# Mutating an antibody Fv against a DUF3055 domain-containing protein

The target is a DUF3055 domain-containing protein from Thermoactinomycetaceae: MSNIERLYDEAENAQVRFVGFVSGNQRYDYGIVYTNLFFGKPLVVCMQTGRSSLFSLEDVDNLEYIQQVFNLRSLEEAQQLALFFRHNLPAQSIESETEM

The starting Fv, numbered sequentially along each chain: VH: QVQLVQSGAELKKPGSSVKVSCKASGYTFTQFTMNWVKQAPGQGLEWIGRIDPEDGETHYNQDFKDKATLTVDKSTNTAYMELSSLRSEDTAVYYCARKFYFALGDWGQGTLVTVSS VL: DIQMTQSPSTLSASVGDRVTITCKASENIDFFLSWYQQKPGKAPKLLIYGIDILNTGVPSRFSGSGSGTDFTLTISSLQPDDFATYYCGQQFTIPITFGQGTKVEVK

In silico complex, binder last:
Amino acid sequence: MSNIERLYDEAENAQVRFVGFVSGNQRYDYGIVYTNLFFGKPLVVCMQTGRSSLFSLEDVDNLEYIQQVFNLRSLEEAQQLALFFRHNLPAQSIESETEM
Amino acid sequence: QVQLVQSGAELKKPGSSVKVSCKASGYTFTQFTMNWVKQAPGQGLEWIGRIDPEDGETHYNQDFKDKATLTVDKSTNTAYMELSSLRSEDTAVYYCARKFYFALGDWGQGTLVTVSS
Amino acid sequence: DIQMTQSPSTLSASVGDRVTITCKASENIDFFLSWYQQKPGKAPKLLIYGIDILNTGVPSRFSGSGSGTDFTLTISSLQPDDFATYYCGQQFTIPITFGQGTKVEVK
């Protein structure tokens, strides 16, 4: 049996947004996790496949990256998802506010 | 540079059929659906349907499902729309248009189909 | 089917005027709203998609706004090239539908 060692164990309370759309006969469901980890970049998860990546609005113009990450059938699907992300991702990274 | 070049004007008799072509260049043809739009003289725009060039899957406006047939030829990067049983109300300019970010981003120059009464 | 209603149907304006065209959807279409310009004898040209995103090469005097069911196209200072018919369109659901058009003409 391999020896497993803990490197870290971190937790946070995070807002999660579930968004979906239908295009033609295809259904697209995504989870957007607004985490303070990873410098505030949202984690975007395809609910059908579990494929995921950290995204910011800077990443939404890279259609080939989007197509590759989510294993999309076409650049049209990448454009659809990119526009969807532009509308649903924050304009810049969200940071935790400091409490008194 | 994306270009959609349509076939020339057609003068047809009632009851005949016509097949309009739309040759695409400047992008990978199979990566985007091709749409067709009707514009009758002096009128607005009416969506006919779309075709996925990769597998030939089609979706039609119900008003056109018995009128229009959409096909593609991937080897020539060409989309086709056939109109059957032509009537005078089918007189219009017909456009092909490529989907772009939930819009129609690139349009052909249009094909006038005239059905003489 | 989603009905798209534009107003006004015709608009007379002079060069330099601020022009506003509205489009109302019969149900919520989220951000799936686009604007097109068409000149006589020419194909429509995409101006704006996703409510407010300018297509490449479209002058910055064009802008879009709105949400849900109510949308606006604005031309901040009308130019001679802007006399045309404008259409809104939705792709939230099929069939794709368009407004009836707004003709912007010389006063």
């Amino acid at each position: 049996m391999s020896n497993i060692e803990r490197l870290y164990d971190e937790a946070e309370n995070a807002q999660v947004r579930f968004v979906g759309f239908v295009s033609g006969n295809q259904r697209y469901d995504y989870g957007i996790v607004y985490t303070n980890l990873f410098f505030g970049k949202p984690l975007v998860v395809c609910m059908q496949t579990g494929r995921s990546s950290l995204f910011s609005l800077e990443d939404v113009d890279n259609l080939e990256y989007i197509q590759q990450v989510f294993n999309l059938r076409s650049l049209e699907e990448a454009q659809q998802l990119a526009l969807f992300f532009r509308h649903n991702l924050p304009a810049q990274s969200i940071e935790s506010e400091t409490e008194m | 540079q994306v270009q959609l070049v349509q076939s020339g004007a057609e003068l047809k008799k009632p009851g005949s059929s016509v097949k309009v072509s739309c040759k695409a260049s400047g992008y990978t043809f199979t990566q985007f659906t091709m749409n067709w739009v009707k514009q009758a003289p002096g009128q607005g725009l009416e969506w006919i349907g779309r075709i996925d060039p990769e597998d030939g899957e089609t979706h039609y406006n119900q008003d056109f499902k018995d009128k229009a047939t959409l096909t593609v030829d991937k080897s020539t990067n060409t989309a086709y729309m056939e109109l059957s049983s032509l009537r005078s109300e089918d007189t219009a300019v017909y456009y092909c248009a490529r989907k772009f970010y939930f819009a129609l981003g690139d349009w052909g120059q249009g094909t006038l189909v005239t059905v003489s009464s | 089917d989603i009905q798209m209603t534009q107003s006004p149907s015709t608009l007379s304006a002079s060069v330099g005027d601020r022009v506003t065209i509205t489009c109302k959807a019969s149900e919520n279409i989220d951000f799936f709203l686009s604007w097109y310009q068409q000149k006589p004898g020419k194909a429509p040209k995409l101006l704006i998609y996703g409510i407010d995103i300018l297509n490449t090469g479209v002058p910055s005097r064009f802008s879009g706004s709105g949400s849900g069911t109510d949308f606006t196209l604005t031309i901040s200072s009308l130019q001679p090239d802007d006399f045309a018919t404008y259409y809104c369109g939705q792709q939230f659901t099929i069939p794709i539908t368009f407004g009836q058009g707004t003709k912007v003409e010389v006063k």

All structures and binding effects here are computed predictions, so experiments might show something different.

1. According to the structural model, heavy-chain T33N with light-chain P95V leaves binding essentially unaffected. Asparagine, also small and polar, reproduces threonine's hydrogen bonds and packing with target Glu76. Light-chain position 95 makes no lasting contact either way, although neighbouring Ile94 now meets target Gly24. The starting design remains the baseline.

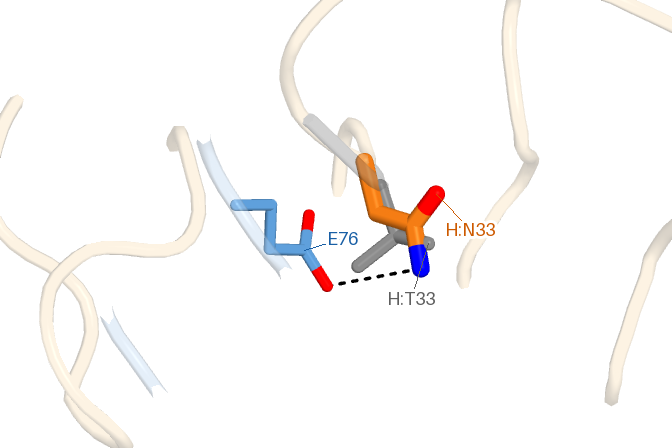
Heavy-chain T33N beside target Glu76, with the old side chain gray, the new one orange and the target blue. These views use one predicted model apiece and draw its polar contacts as dashes; a bond that most other predictions lack is treated as absent in the text.

2. The predicted verdict on heavy-chain K99G with light-chain F92K/T93G is greatly reduced binding. Heavy-chain Lys99 forms a salt bridge with target Glu76 in the baseline, while light-chain Phe92 grazes target Val22 and light-chain Thr93 has no stable partner. The variant cannot be placed reliably on the target, so the cause is unclear, and it is dropped.

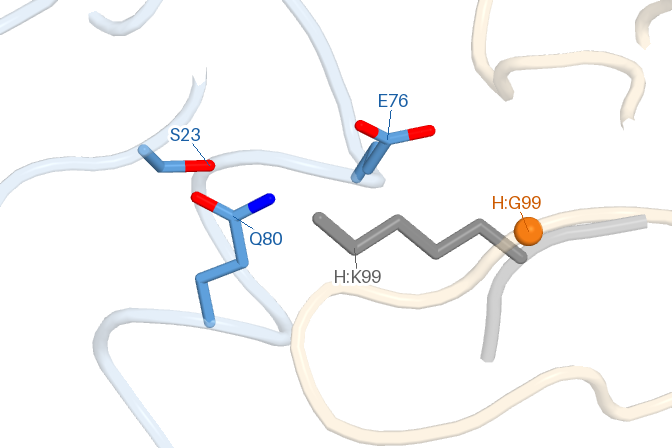
Heavy-chain K99G overlaid on the baseline pose, with target Ser23, Glu76 and Gln80.

3. With heavy-chain K99G/A103S and light-chain P95E, the binder is predicted to bind much more avidly. The lysine's salt bridge to target Glu76 disappears, and neither of the other positions makes a steady contact. Elsewhere, heavy-chain Gln31 gains a hydrogen bond to target Gln67, heavy-chain Phe100 replaces heavy-chain Phe32 against target Gln79, and light-chain Phe32 meets target Ser23, while heavy-chain Phe102 leaves target Leu83. The loops may be settling differently, but no single mutation can take the credit. This variant becomes the baseline.

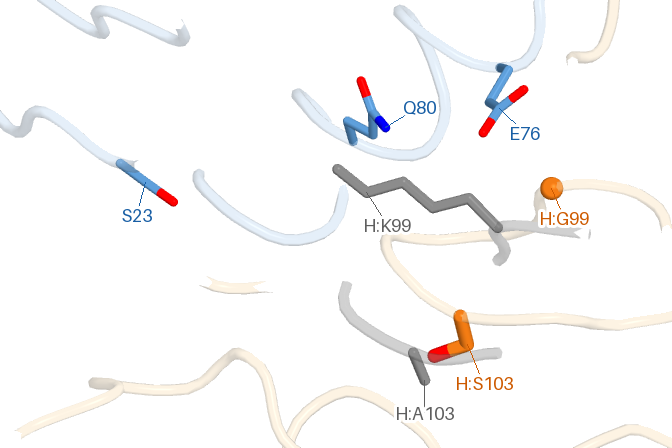
Heavy-chain K99G/A103S with target Ser23, Glu76 and Gln80.

4. The change is light-chain F32V/I53W, and the computed hold on the target is tighter. Valine gives up most of phenylalanine's packing against target Phe21 and Ser23. However, where isoleucine reaches only target Arg86, tryptophan's broad ring also covers Val60 and Leu83, plausibly burying more hydrophobic surface. Heavy-chain Phe102 gains contact with target Ser23 and Leu83, and light-chain Asp52 forms a salt bridge with target Arg86. Both mutations join the baseline.

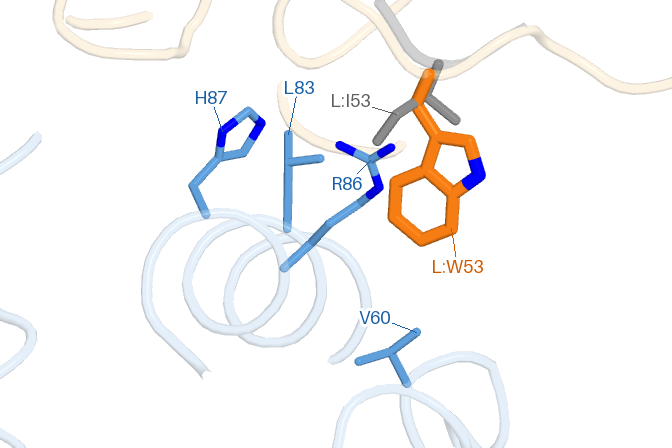
Light-chain I53W with target Val60, Leu83, Arg86 and His87.

5. According to the structural model, light-chain G50N/D52N sharply decreases binding, leaving no dependable bound structure. In the baseline, the glycine's backbone hydrogen-bonds to target His87 and the aspartate pairs with target Arg86. Crowding the first site or removing the charge at the second could be responsible. The baseline stands.

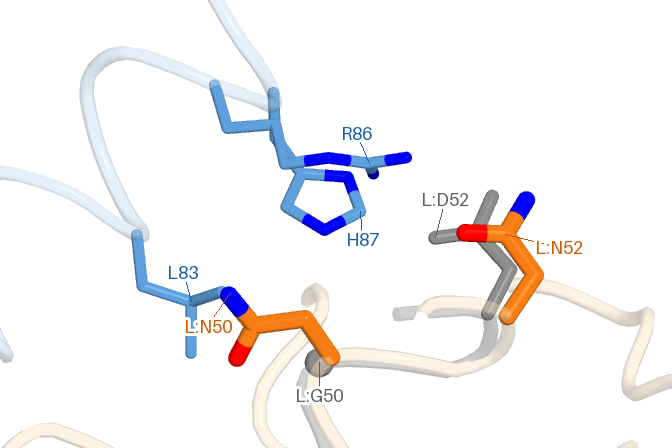
Light-chain G50N/D52N overlaid on the baseline pose, with target Leu83, Arg86 and His87.

6. The computed verdict on heavy-chain Q31E/Y101L with light-chain F31M is much weaker binding. In the baseline, the glutamine hydrogen-bonds to target Gln67 and Leu75, the tyrosine rests against target Gln79 and Leu83, and the phenylalanine nestles among target Phe21, Leu83, Phe84 and His87. Losing two rings while adding a charge may disturb all three sites, but the new contacts are uncertain. Nothing is kept.

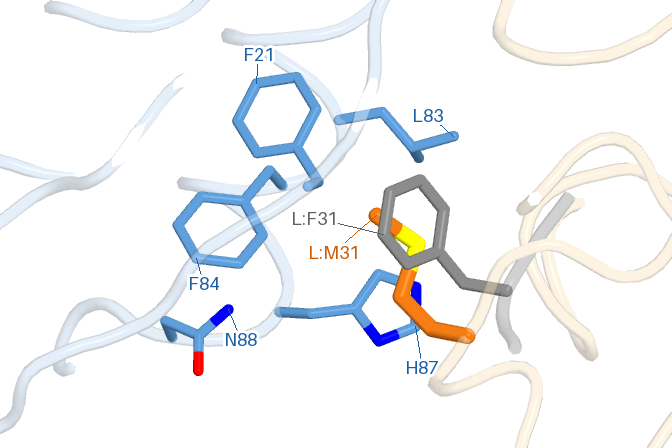
Light-chain F31M with target Phe21, Leu83, Phe84 and His87.

7. With heavy-chain Y101L and light-chain T93V, the binder is expected to bind far less avidly. Leucine keeps the backbone hydrogen bond and packing with target Gln79 but misses target Leu83, which also loses touch with light-chain Trp53. Valine, like threonine, merely brushes target Gly24. The missing aromatic ring is therefore the likelier cause, and the baseline stays.

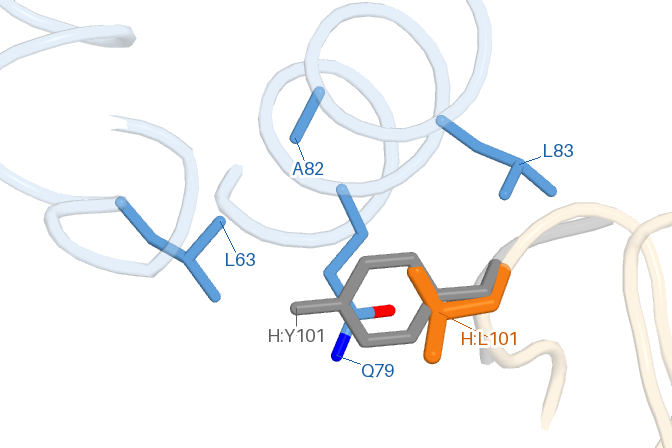
Heavy-chain Y101L with target Leu63, Gln79, Ala82 and Leu83.

8. The change is heavy-chain F102H with light-chain F92L, and the predicted hold is far looser. The baseline's heavy-chain Phe102, in CDR-H3, lies against target Ser23, Tyr28, Gln80 and Leu83, while light-chain Phe92, in CDR-L3, covers target Phe21 and Ser23. The more polar histidine may suit its site poorly, though no trustworthy complex emerges to show this. The variant is set aside.

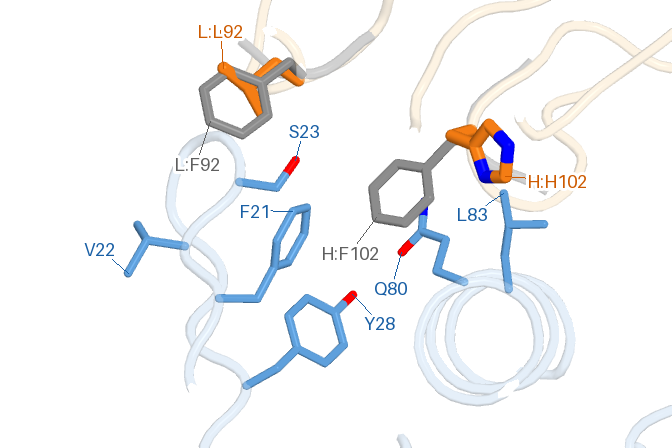
Heavy-chain F102H and light-chain F92L overlaid on the baseline pose, with target Phe21, Ser23, Tyr28, Gln80 and Leu83.

9. According to the structural model, heavy-chain D55N with light-chain G50S greatly decreases binding, and the bound arrangement is unresolved. The original aspartate only skims target Arg73, so suspicion falls on replacing the glycine beside target His87, where even serine may be too large. Neither mutation is retained.

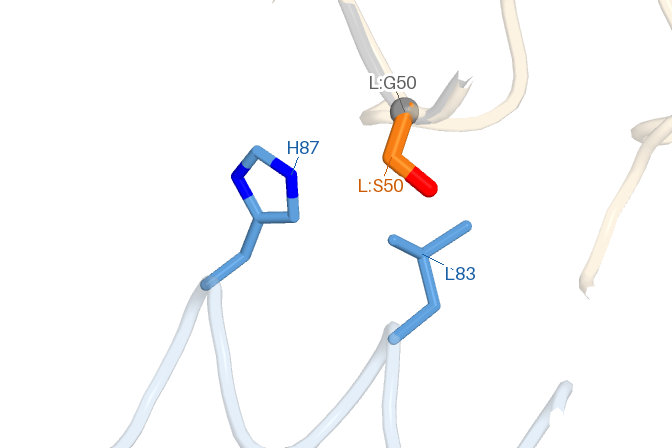
Light-chain G50S overlaid on the baseline pose, with target Leu83 and His87.

10. The modelled verdict on light-chain G50P/T93I is severely reduced binding, with no reliable placement. The original threonine hardly meets target Gly24. Proline restricts the backbone and lacks an amide hydrogen, so it may disrupt the geometry that lets glycine bond to target His87. The baseline is unchanged.

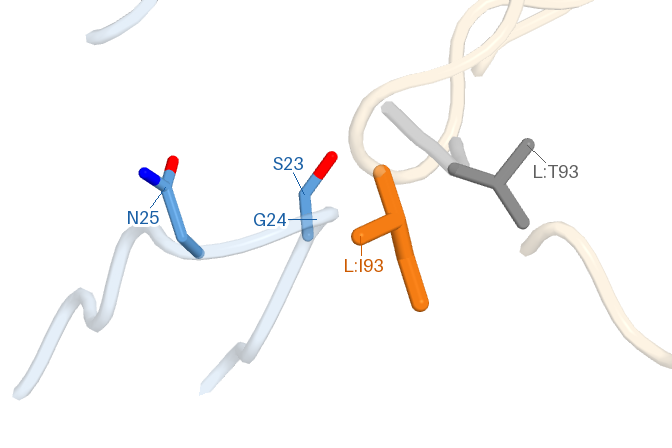
Light-chain T93I overlaid on the baseline pose, with target Ser23, Gly24 and Asn25.

11. With heavy-chain T33L/F100D/Y101L, the binder is predicted to bind much less avidly. Leucine cannot supply threonine's side-chain hydrogen bond to target Glu76, and both CDR-H3 rings that lean on target Gln79 are removed. Without a credible complex, these losses cannot be weighed separately. The variant is discarded.

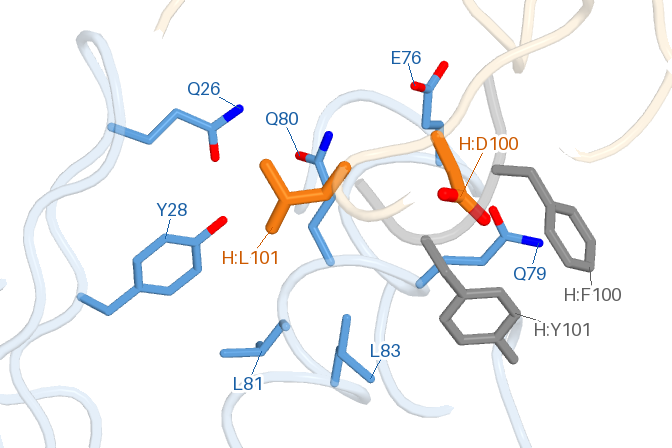
Heavy-chain F100D/Y101L overlaid on the baseline pose, with target Glu76, Gln79, Gln80 and Leu83.

12. The change is heavy-chain T33H with light-chain W53I/F92K, and the computed hold is about as tight as before. Histidine preserves the hydrogen bonds to target Glu76. Lysine keeps the backbone bonds to target Ser23 and Gly24 and still lies against Phe21. Isoleucine loses target Val60 and Leu83, and light-chain Asp52 loses its salt bridge; the contacts do not explain why this costs so little. The baseline stays. Since heavy-chain K99G and light-chain F92K are each tolerated elsewhere, light-chain T93G becomes a suspect in variant 2, although the backgrounds differ.

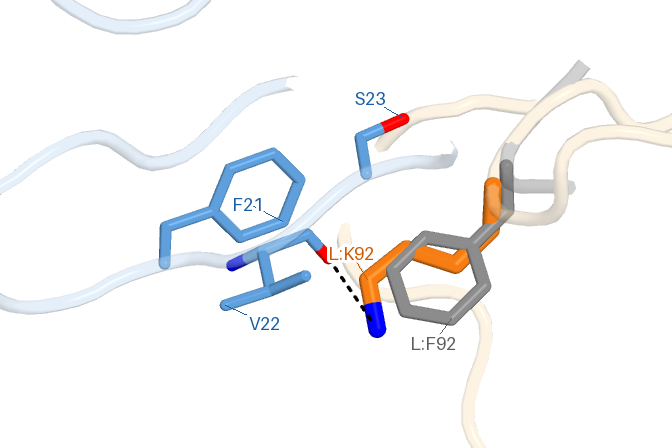
Light-chain F92K with target Phe21, Val22 and Ser23.

13. According to the structural model, heavy-chain Q31R/G99N with light-chain G50P strongly decreases binding. Arginine may upset glutamine's hydrogen bonds to target Gln67 and Leu75, and asparagine adds bulk near target Glu76 and Gln79. The glycine beside target His87 is also replaced again. No convincing structure distinguishes these possibilities, and nothing carries forward.

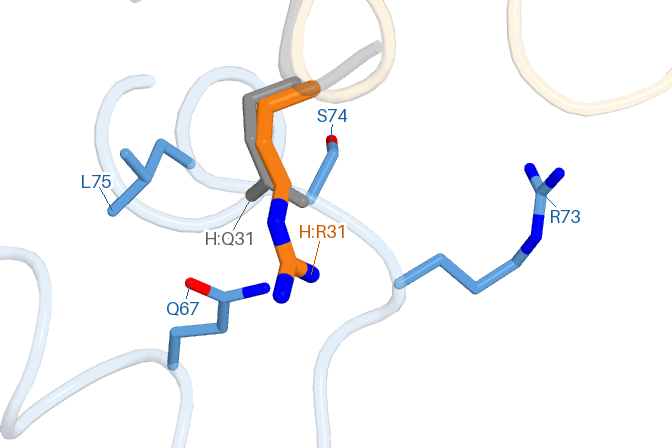
Heavy-chain Q31R overlaid on the baseline pose, with target Gln67, Arg73, Ser74 and Leu75.

14. The predicted verdict on heavy-chain G99P with light-chain Y49I is roughly unchanged binding. Proline presses against target Glu76, which glycine only grazes, and isoleucine maintains the framework tyrosine's contact with target Leu83. Heavy-chain Phe32 takes over from Phe100 at target Gln79, heavy-chain Tyr101 reaches target Leu63, and light-chain Asp52 loses its salt bridge. Gains and losses appear to cancel, and the baseline remains.

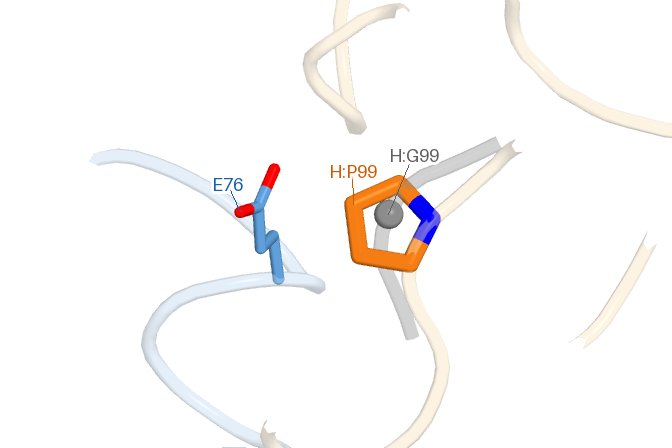
Heavy-chain G99P with target Glu76.

15. With heavy-chain F102T and light-chain F92Q, the binder is expected to bind far less avidly, and its placement becomes uncertain. Polar side chains replace two rings that flank target Ser23. Because light-chain position 92 accepts lysine in variant 12, losing the heavy-chain ring against target Tyr28, Gln80 and Leu83 probably matters more. The baseline is retained.

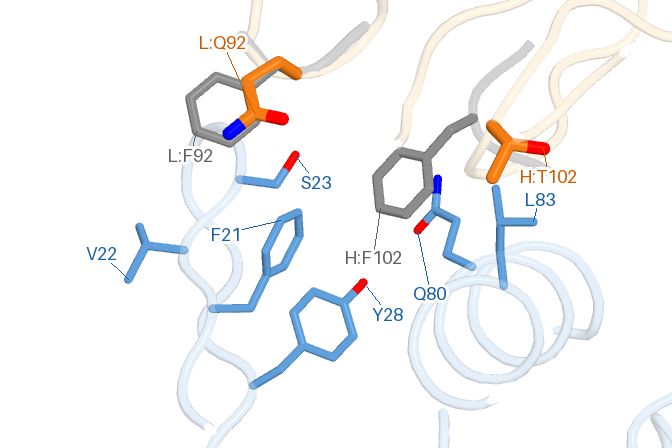
Heavy-chain F102T and light-chain F92Q overlaid on the baseline pose, with target Phe21, Ser23, Tyr28, Gln80 and Leu83.

16. The change is heavy-chain Y101W with light-chain D52Q, and the modelled hold is much looser. Tryptophan may fit poorly where tyrosine meets target Gln79 and Leu83, and glutamine cannot form a salt bridge with target Arg86. Variants 12 and 14 lose that bridge at little cost, which points toward the larger ring, though there is no dependable structure to check. The variant is dropped.

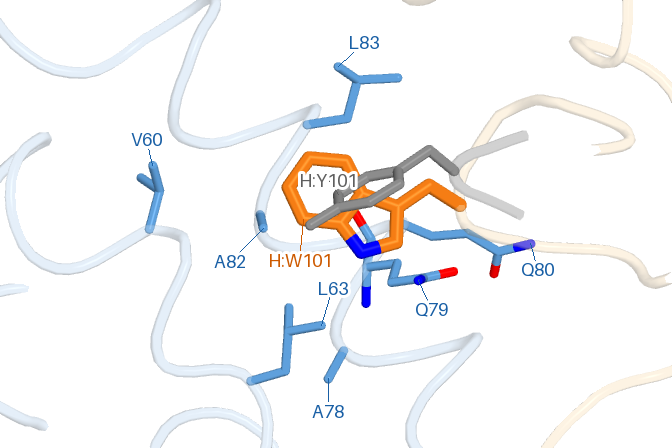
Heavy-chain Y101W overlaid on the baseline pose, with target Val60, Leu63, Gln79 and Leu83.

The best design overall is variant 4, which carries heavy-chain K99G/A103S and light-chain F32V/I53W/P95E. Its interface is modelled with confidence, and it is predicted to bind far better than the start.

Its sequence is: VH: QVQLVQSGAELKKPGSSVKVSCKASGYTFTQFTMNWVKQAPGQGLEWIGRIDPEDGETHYNQDFKDKATLTVDKSTNTAYMELSSLRSEDTAVYYCARGFYFSLGDWGQGTLVTVSS VL: DIQMTQSPSTLSASVGDRVTITCKASENIDFVLSWYQQKPGKAPKLLIYGIDWLNTGVPSRFSGSGSGTDFTLTISSLQPDDFATYYCGQQFTIEITFGQGTKVEVK

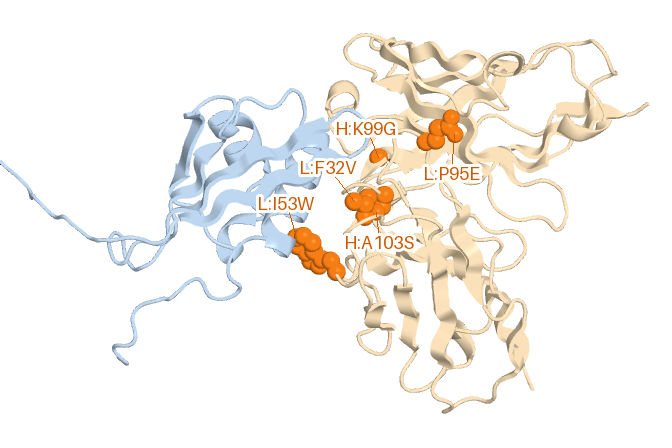
The whole final complex, with the target pale blue, the binder pale orange and side chains that differ from the start as orange spheres.

The predictions favor aromatic rings around target Leu83, especially heavy-chain Tyr101 and Phe102 and light-chain Phe31. Light-chain Trp53 extends this patch and light-chain Asp52 pairs with target Arg86, though that ring and that salt bridge are dispensable in some combinations. Polar residues suit the region around target Glu76: glutamine at heavy-chain 31, a hydrogen-bonding threonine, asparagine or histidine at heavy-chain 33, and aspartate at heavy-chain 52 facing target Arg73. Glycine or proline serves at heavy-chain 99, and phenylalanine or lysine at light-chain 92 can maintain the backbone bonds to target Ser23 and Gly24.

The predictions disfavor replacing light-chain Gly50, resizing heavy-chain Tyr101 or making heavy-chain Phe102 polar. Each warning is inferred from variants with several mutations, but every such variant is predicted to bind far more weakly.